# Side-chain swaps in a minibinder against an SMI1/KNR4 protein

A cysteine sits between two glycines in a loop of the target, an SMI1/KNR4 family protein from Bacillota. It belongs to a binding site that also offers aromatic rings and several acidic side chains. The binder is a 63-residue miniprotein with two helices joined by a loop. All structures and binding effects described here are inferred by computation, not observed in experiments.

Target sequence: MNTQEIVKTIETNESIGLSEKDIADFEKEINWHFPAAYREILIAVDGGYGKIGDFYIDFWSLNDIIFYYEDIEDLDGLIPFASDGCGIAFAFDKKSEEIVSIPMDCLERNYAKIIAVNYDDFIDRLCLHKLQY

Starting binder sequence: MPKGRKPTLKDVLKVFYGVFDEIMRENPEIKPSKNNPAFRAFVIGAREANAELLELFKEYRKQ

Co-folded model of the target and the binder:
């Protein structure tokens, strides 16, 4: 599933995507870059609720991503960006390319579970009904 | 509360999602699955509640 197909599934209340500057400012601050395919979602729409395969995914706005990342020090380089709406967050790992799941009531690296080897694999597993988290 | 330590976002999330864990435990029909209308309704409601919680917490922290 490519970025354009994902954006079409996202139910958003007329959210406007972000500028390159908004995204780049955060990336520079933390010396890290979002995966390119995900970055394109933020440019197209800033947060939204989508269906990918059999999964409902709540993609967070960049403002919320920053707020969680900066407010919760125990994340230790994990960057939550989405959730399943039922108490599980999905996060990038700054220290690798991997995607992890984390309980929302325990946003700590020690409770993170590796669920995909990178963002593209995460999306593929969602589309193919092969994501376990 | 003029002198108490303010709760952190992490404290608030523990309480909020503790309730979610209880709801999910008591309502196994909500679990994620293909074409599950109960799960879809729960996710929509949970997303709205979480957004409101985050906005209330941000506002609270400024006081």
């Amino acid at each position: 599933m490519n970025t354009q197909e994902i954006v079409k599934t996202i139910e958003t209340n007329e959210s406007i995507g972000l500028s390159e500057k908004d995204i780049a400012d955060f990336e520079k601050e933390i010396n890290w870059h979002f995966p390119a395919a995900y970055r394109e979602i933020l440019i197209a729409v800033d947060g939204g609720y989508g269906k990918i395969g059999d999964f409902y995914i709540d993609f967070w706005s960049l403002n919320d991503i920053i707020f969680y990342y900066e407010d919760i020090e125990d994340l230790d380089g994990l960057i939550p960006f989405a959730s399943d709406g039922c108490g599980i967050a999905f996060a990038f790992d700054k220290k690798s390319e991997e995607i992890v799941s984390i309980p929302m009531d325990c946003l700590e690296r020690n409770y993170a579970k590796i669920i995909a080897v990178n963002y593209d694999d995460f999306i593929d597993r969602l589309c193919l009904h092969k994501l376990q988290y | 509360m003029p002198k108490g330590r303010k709760p952190t976002l992490k404290d608030v999330l523990k309480v909020f999602y503790g309730v979610f864990d209880e709801i999910m435990r008591e309502n196994p029909e909500i679990k994620p699955s293909k074409n599950n209308p109960a799960f879809r309704a729960f996710v929509i409601g949970a997303r709205e509640a979480n957004a409101e919680l985050l906005e209330l917490f941000k506002e609270y922290r400024k006081q």

In the starting model, binder Phe20, Phe39 and Val43 gather around that cysteine, Cys86, while binder Leu9, Leu54 and Phe57 lie against the target helix bearing Phe67 and Tyr68. Each round makes one swap in the incumbent, the best design so far, and is judged against it.

## Round 1: R61V

Binder Arg61, near the end of helix 2, forms a salt bridge with target Asp71. With valine in its place, computed binding stays about level, and the starting design remains the incumbent. The variant cannot be placed reliably on the target, so its contacts are unknown. Valine cannot form a salt bridge, which hints that this one contributes little.

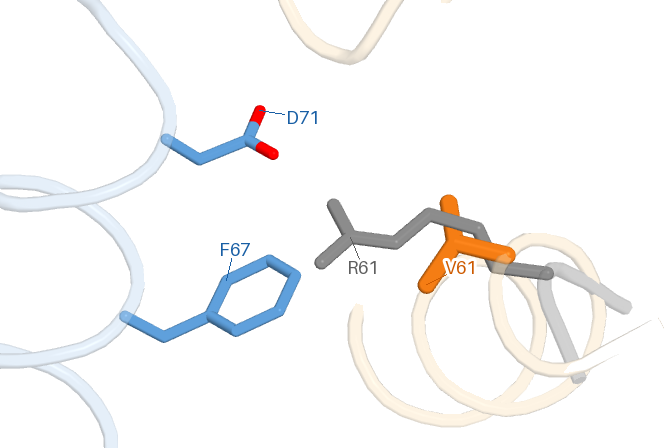
R61V near target Phe67 and Asp71, with the old side chain in gray, the new one in orange and target residues in blue. Dashes in these pictures mark polar contacts in a single prediction; only those that persist from model to model count as bonds in the text.

## Round 2: S33H

Histidine replaces Ser33, a binder loop residue with no lasting hold on the target. The variant scores about even with the incumbent and is set aside. Its bound arrangement is uncertain, leaving no basis for saying what the ring touches.

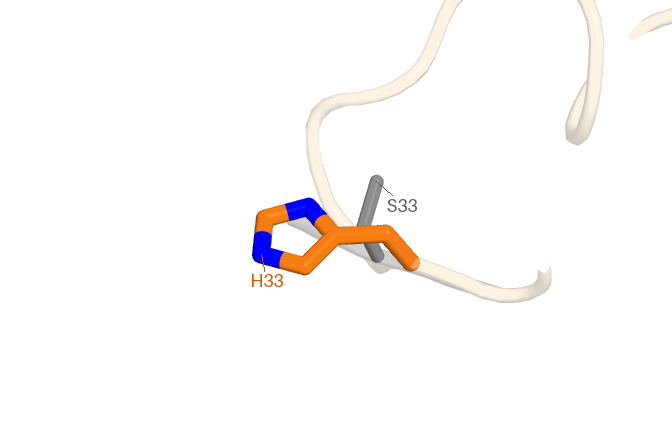
S33H, with no target residue near enough to draw.

## Round 3: R61P

Binder Arg61, the partner of target Asp71, now becomes proline. The predicted effect is negative, so arginine stays. The model offers no trustworthy placement, but valine removes the same charge at no evident cost. The likelier cause is therefore proline itself, which lacks the backbone amide hydrogen that a helix uses for hydrogen bonding.

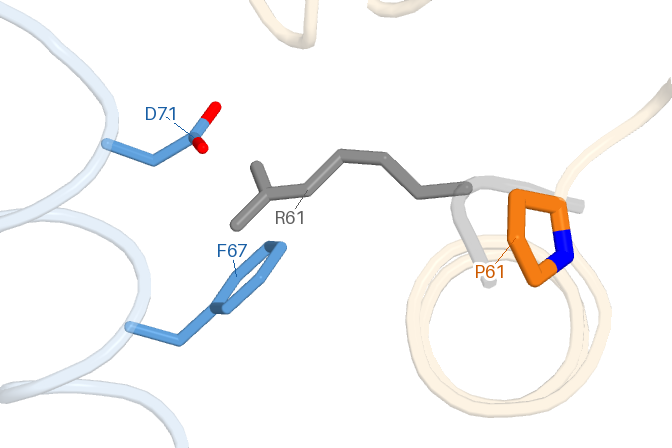
R61P beside target Phe67 and Asp71.

## Round 4: R40L

Arg40, in binder helix 2, rests against target Tyr56 and is swapped for leucine. Computed binding goes up sharply, and this variant becomes the incumbent.

Leu40 lies against target Lys51, while binder Val43 picks up Tyr56. Binder Lys34 gains a backbone hydrogen bond to Lys51, and binder Asp21 no longer sits close to the similarly charged target Asp105. Removing a positive charge near Lys51 plausibly lets this part of the binder settle onto the target's strands.

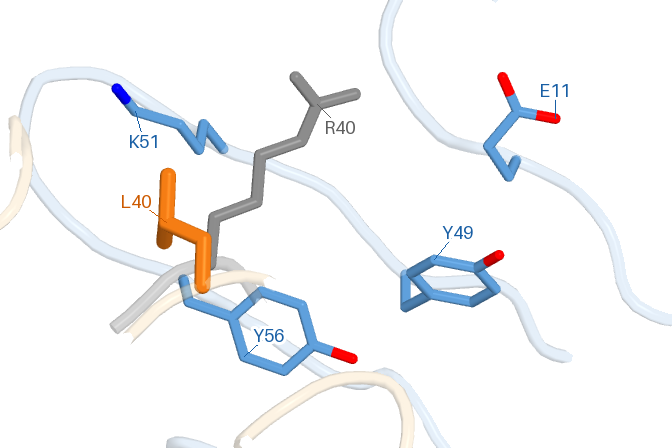
R40L with target Glu11, Tyr49, Lys51 and Tyr56.

## Round 5: K34A

Besides its backbone bond to target Lys51, binder Lys34 touches target Asp54 and forms a salt bridge with it. Trimming this loop residue to alanine gives a better predicted binder, and the swap is carried forward with R40L.

Ala34 nestles against target Lys51, Asp54, Phe55 and Tyr56. Nearby, binder Pro32 reaches target Cys86, and binder Asn35 hydrogen-bonds to Lys51 and Asp54. A small side chain seems to allow a closer fit of the loop, which may be worth more than an exposed salt bridge.

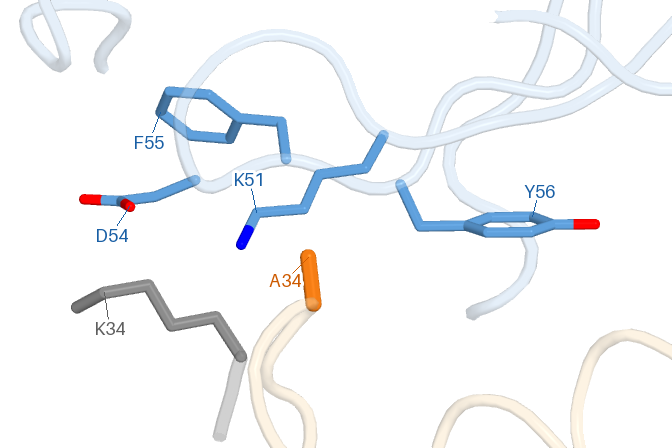
K34A among target Lys51, Asp54, Phe55 and Tyr56.

## Round 6: L9A

Alanine next replaces Leu9 in binder helix 1, which contacts target Phe67, Tyr68, Asp71 and Ile72. The variant scores far below the incumbent and is dropped. Ala9 still meets both rings and Asp71, adding a backbone hydrogen bond to the latter, but it loses Ile72. A methyl group probably leaves much of this hydrophobic patch uncovered: touching a residue is different from burying its surface.

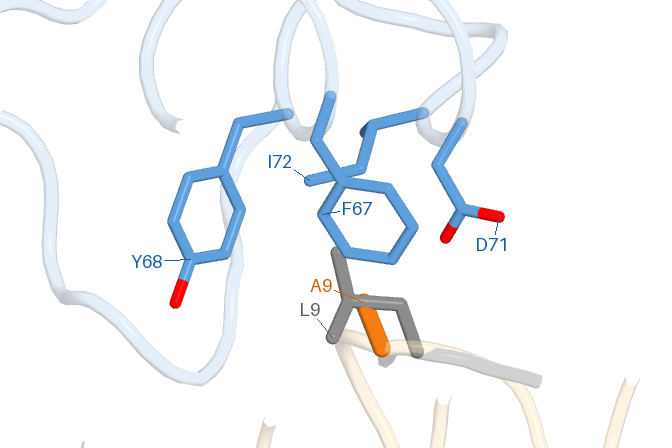
L9A facing target Phe67, Tyr68, Asp71 and Ile72.

## Round 7: K10R

Lys10 of binder helix 1 leans on target Ile72 and forms salt bridges with target Asp74 and Glu108. Swapping it for arginine has a roughly neutral predicted effect, and lysine is retained.

Arg10 keeps both bridges and rests on Glu108 instead of Ile72. Elsewhere, binder Arg47 gains a hydrogen bond to target Asn13, while binder Leu54 and Glu55 lose their encounters with target Asp64. Either positive side chain appears to suit the acidic pair.

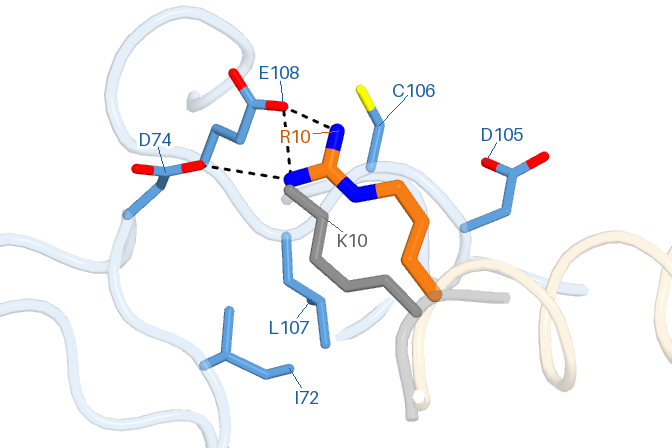
K10R with target neighbors including Ile72, Asp74 and Glu108.

## Round 8: K14H

One helical turn along, binder Lys14 touches target Asp105 and hydrogen-bonds to its backbone. Histidine here leaves computed binding essentially unchanged, so the incumbent stands. His14 also touches and hydrogen-bonds to Asp105, while binder Tyr17 gains target Cys86 and binder Leu54 loses target Asp64. One polar contact apparently substitutes for another.

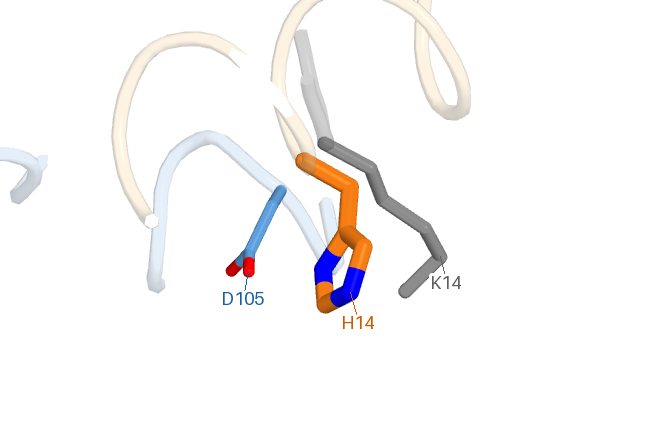
K14H next to target Asp105.

## Round 9: N50L

Asn50 in binder helix 2 only grazes target Tyr68, and the swap makes it leucine. The predicted effect is positive, and Leu50 joins Leu40 and Ala34 in the incumbent.

The contacts do not explain the gain. Leu50 also just brushes Tyr68, and the binder loop gives up the links from Pro32, Ala34 and Asn35 to target Cys86, Tyr56 and Asp54, respectively. Leucine favors helices more than asparagine does, so a steadier helix 2 is one possibility.

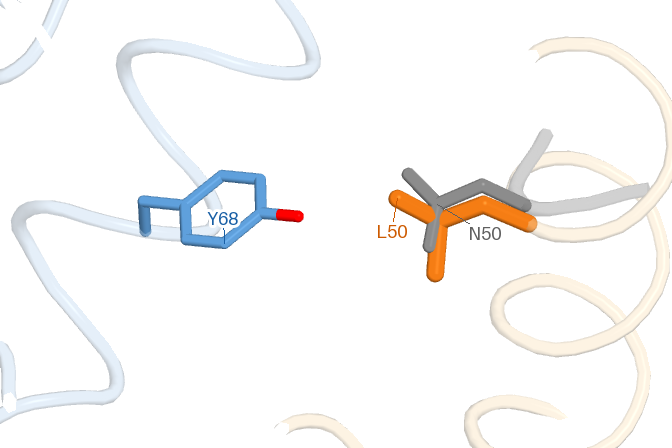
N50L near target Tyr68.

## Round 10: V43P

Proline takes the place of binder Val43, which sits on target Tyr56 from within helix 2. Computed binding goes down steeply, and valine is kept.

Pro43 touches target Tyr56 and Gly85, but contacts shift elsewhere. Binder Ala34 trades its snug fit on target Lys51 and Phe55 for a backbone hydrogen bond to Lys51. Target Asp105 loses binder Lys14 and again has binder Asp21 close by. Proline probably distorts the helix and unsettles the wider interface.

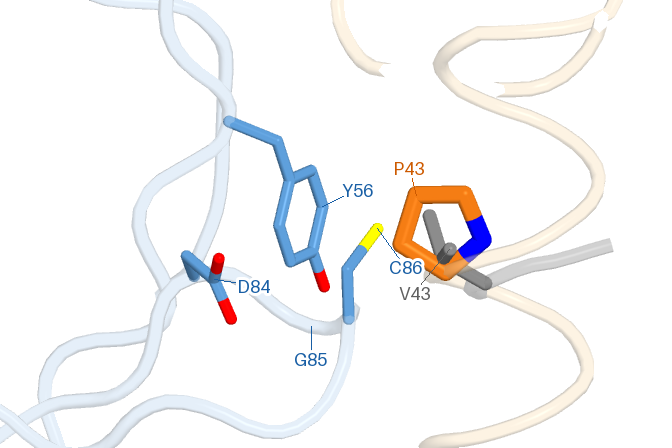
V43P with target Tyr56, Asp84, Gly85 and Cys86.

## Round 11: F39I

Phe39, in binder helix 2, presses against target Cys86. The isoleucine variant is a far poorer predicted binder and goes no further. Ile39 has no consistent partner on the target, and binder Asp21 again approaches target Asp105, although binder Asn35 regains its hydrogen bond to target Asp54. Isoleucine is hydrophobic too, but seems to lack the reach and flat face needed to cover the cysteine.

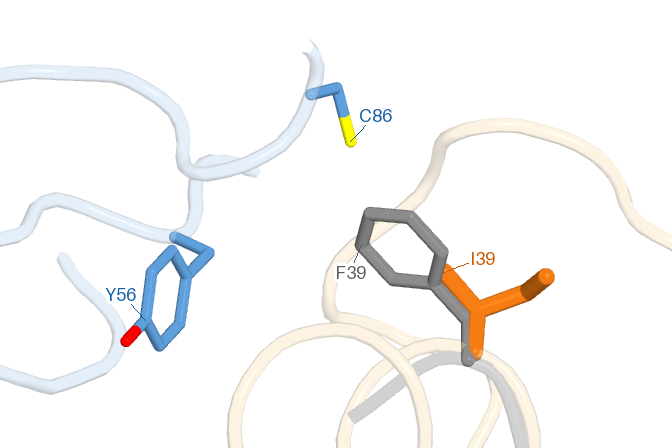
F39I beside target Tyr56 and Cys86.

## Round 12: L9M

Binder Leu9, seated on target Phe67, Tyr68, Asp71 and Ile72, is now swapped for methionine. The two designs score about alike, and leucine stays. Met9 reaches all the same residues. Read alongside the alanine result, this suggests that the patch needs nonpolar bulk but tolerates some variation in shape.

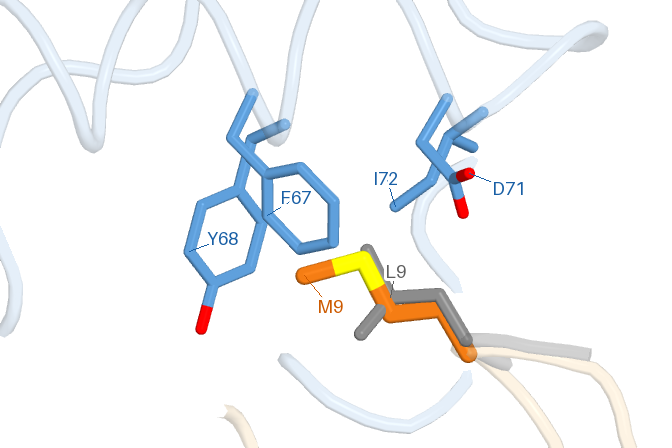
L9M facing target Phe67, Tyr68, Asp71 and Ile72.

## Round 13: E59K

This swap reverses the charge of binder Glu59, a helix 2 residue that does not stably engage the target. Predicted binding hardly moves, and the incumbent is unchanged. Lys59 finds no regular partner either, so its charge is probably too far from the target's acids to matter.

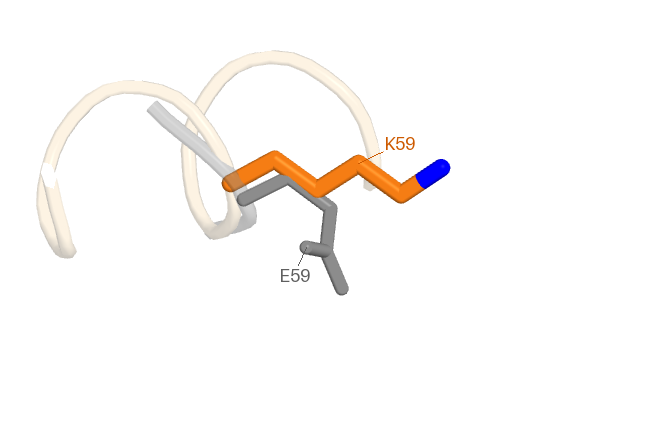
E59K, with no target residue within drawing range.

## Round 14: S33D

Ser33 in the binder loop, still without a settled target contact, becomes aspartate. The predicted effect is neutral, and the swap is not kept. Asp33 likewise stays unengaged. With histidine also making little difference, this position appears tolerant.

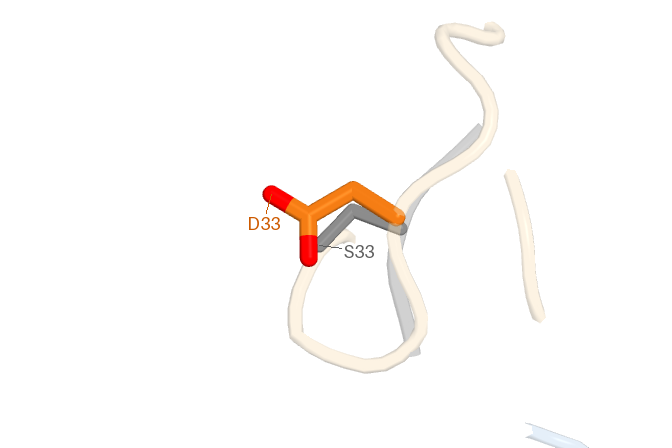
S33D, with no target residue close enough to show.

## Round 15: K58F

Binder Lys58 lies along target Phe67 from helix 2 and is replaced by phenylalanine. This variant scores below the incumbent, so lysine remains. Phe58 touches the same ring, and the contacts give no clear reason for the drop. Lysine may simply suit this acidic helix better; in the starting model it also pairs with target Asp64.

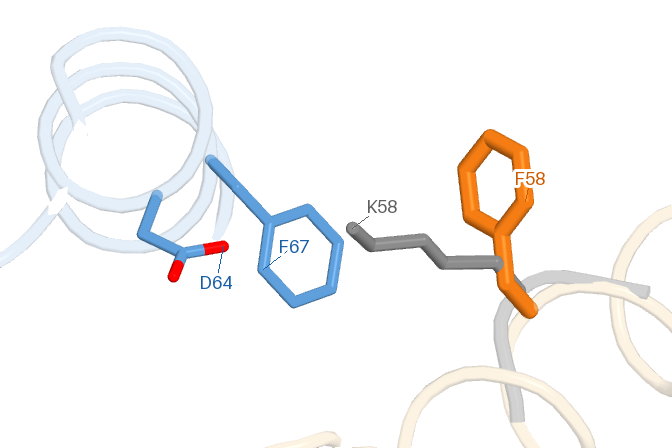
K58F near target Asp64 and Phe67.

## Round 16: R47Y

Arg47 in binder helix 2 lies against target Tyr49 and Asp58, forms a salt bridge with Asp58 and hydrogen-bonds to target Asn13. With tyrosine there, the predicted effect is strongly negative, and the incumbent holds.

Tyr47 merely skims target Asp58 and Asp64. Binder Lys10 also slips off target Ile72, and binder Leu54 off target Tyr68. A neutral, rigid ring presumably cannot reproduce arginine's combination of reach, charge and hydrogen bonding.

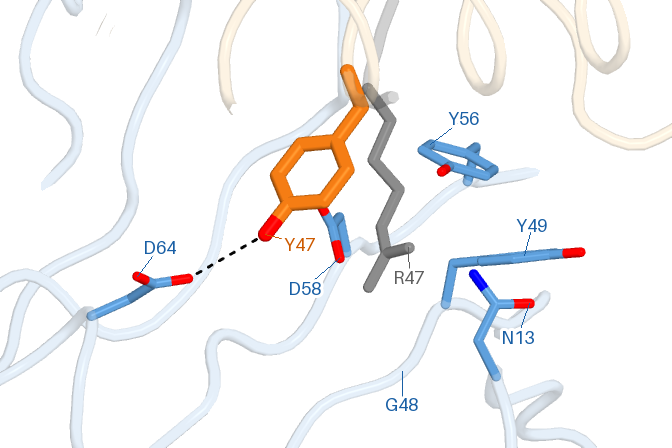
R47Y with target neighbors including Asn13, Tyr49, Asp58 and Asp64.

## R40L, K34A and N50L together

The best design of the series carries R40L, K34A and N50L. It is a far better predicted binder than the start, and its interface is modelled with confidence.

Final binder sequence: MPKGRKPTLKDVLKVFYGVFDEIMRENPEIKPSANNPAFLAFVIGAREALAELLELFKEYRKQ

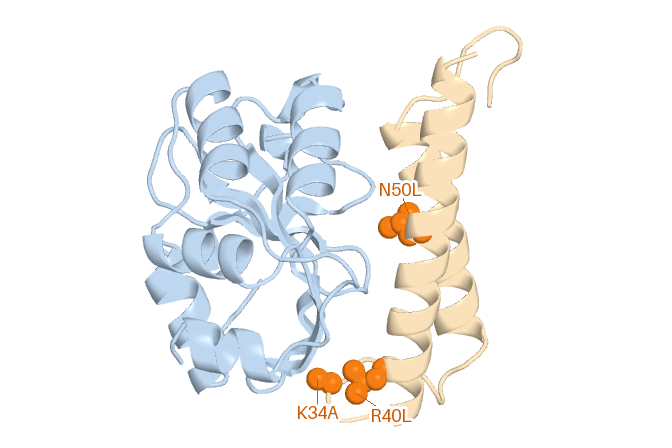
The whole final complex, with the target in pale blue, the binder in pale orange and the side chains changed from the start as orange spheres.

## What this target wants from a binder

The predictions favor a sizable nonpolar side chain, leucine or methionine, at binder position 9 over target Phe67, Tyr68 and Ile72, and phenylalanine at 39 against target Cys86. They favor positive charge where it has a partner: arginine at 47 for target Asp58, and lysine or arginine at 10 for target Asp74 and Glu108. Binder Leu13, Tyr17, Phe20, Ile44, Leu54 and Phe57 also line the interface, though no swap tests them.

Near target Lys51 and Tyr56, uncharged residues fare better than long positive ones, with alanine preferred at binder position 34 and leucine at 40, where it rests on Tyr56 in the final model. Leucine is also favored at 50, for less certain reasons, while positions 14, 33 and 59 accept the swaps tried. The predictions argue against proline in helix 2, shrinking Leu9 to alanine, trading Phe39 for isoleucine, and putting aromatic rings in place of Arg47 or Lys58.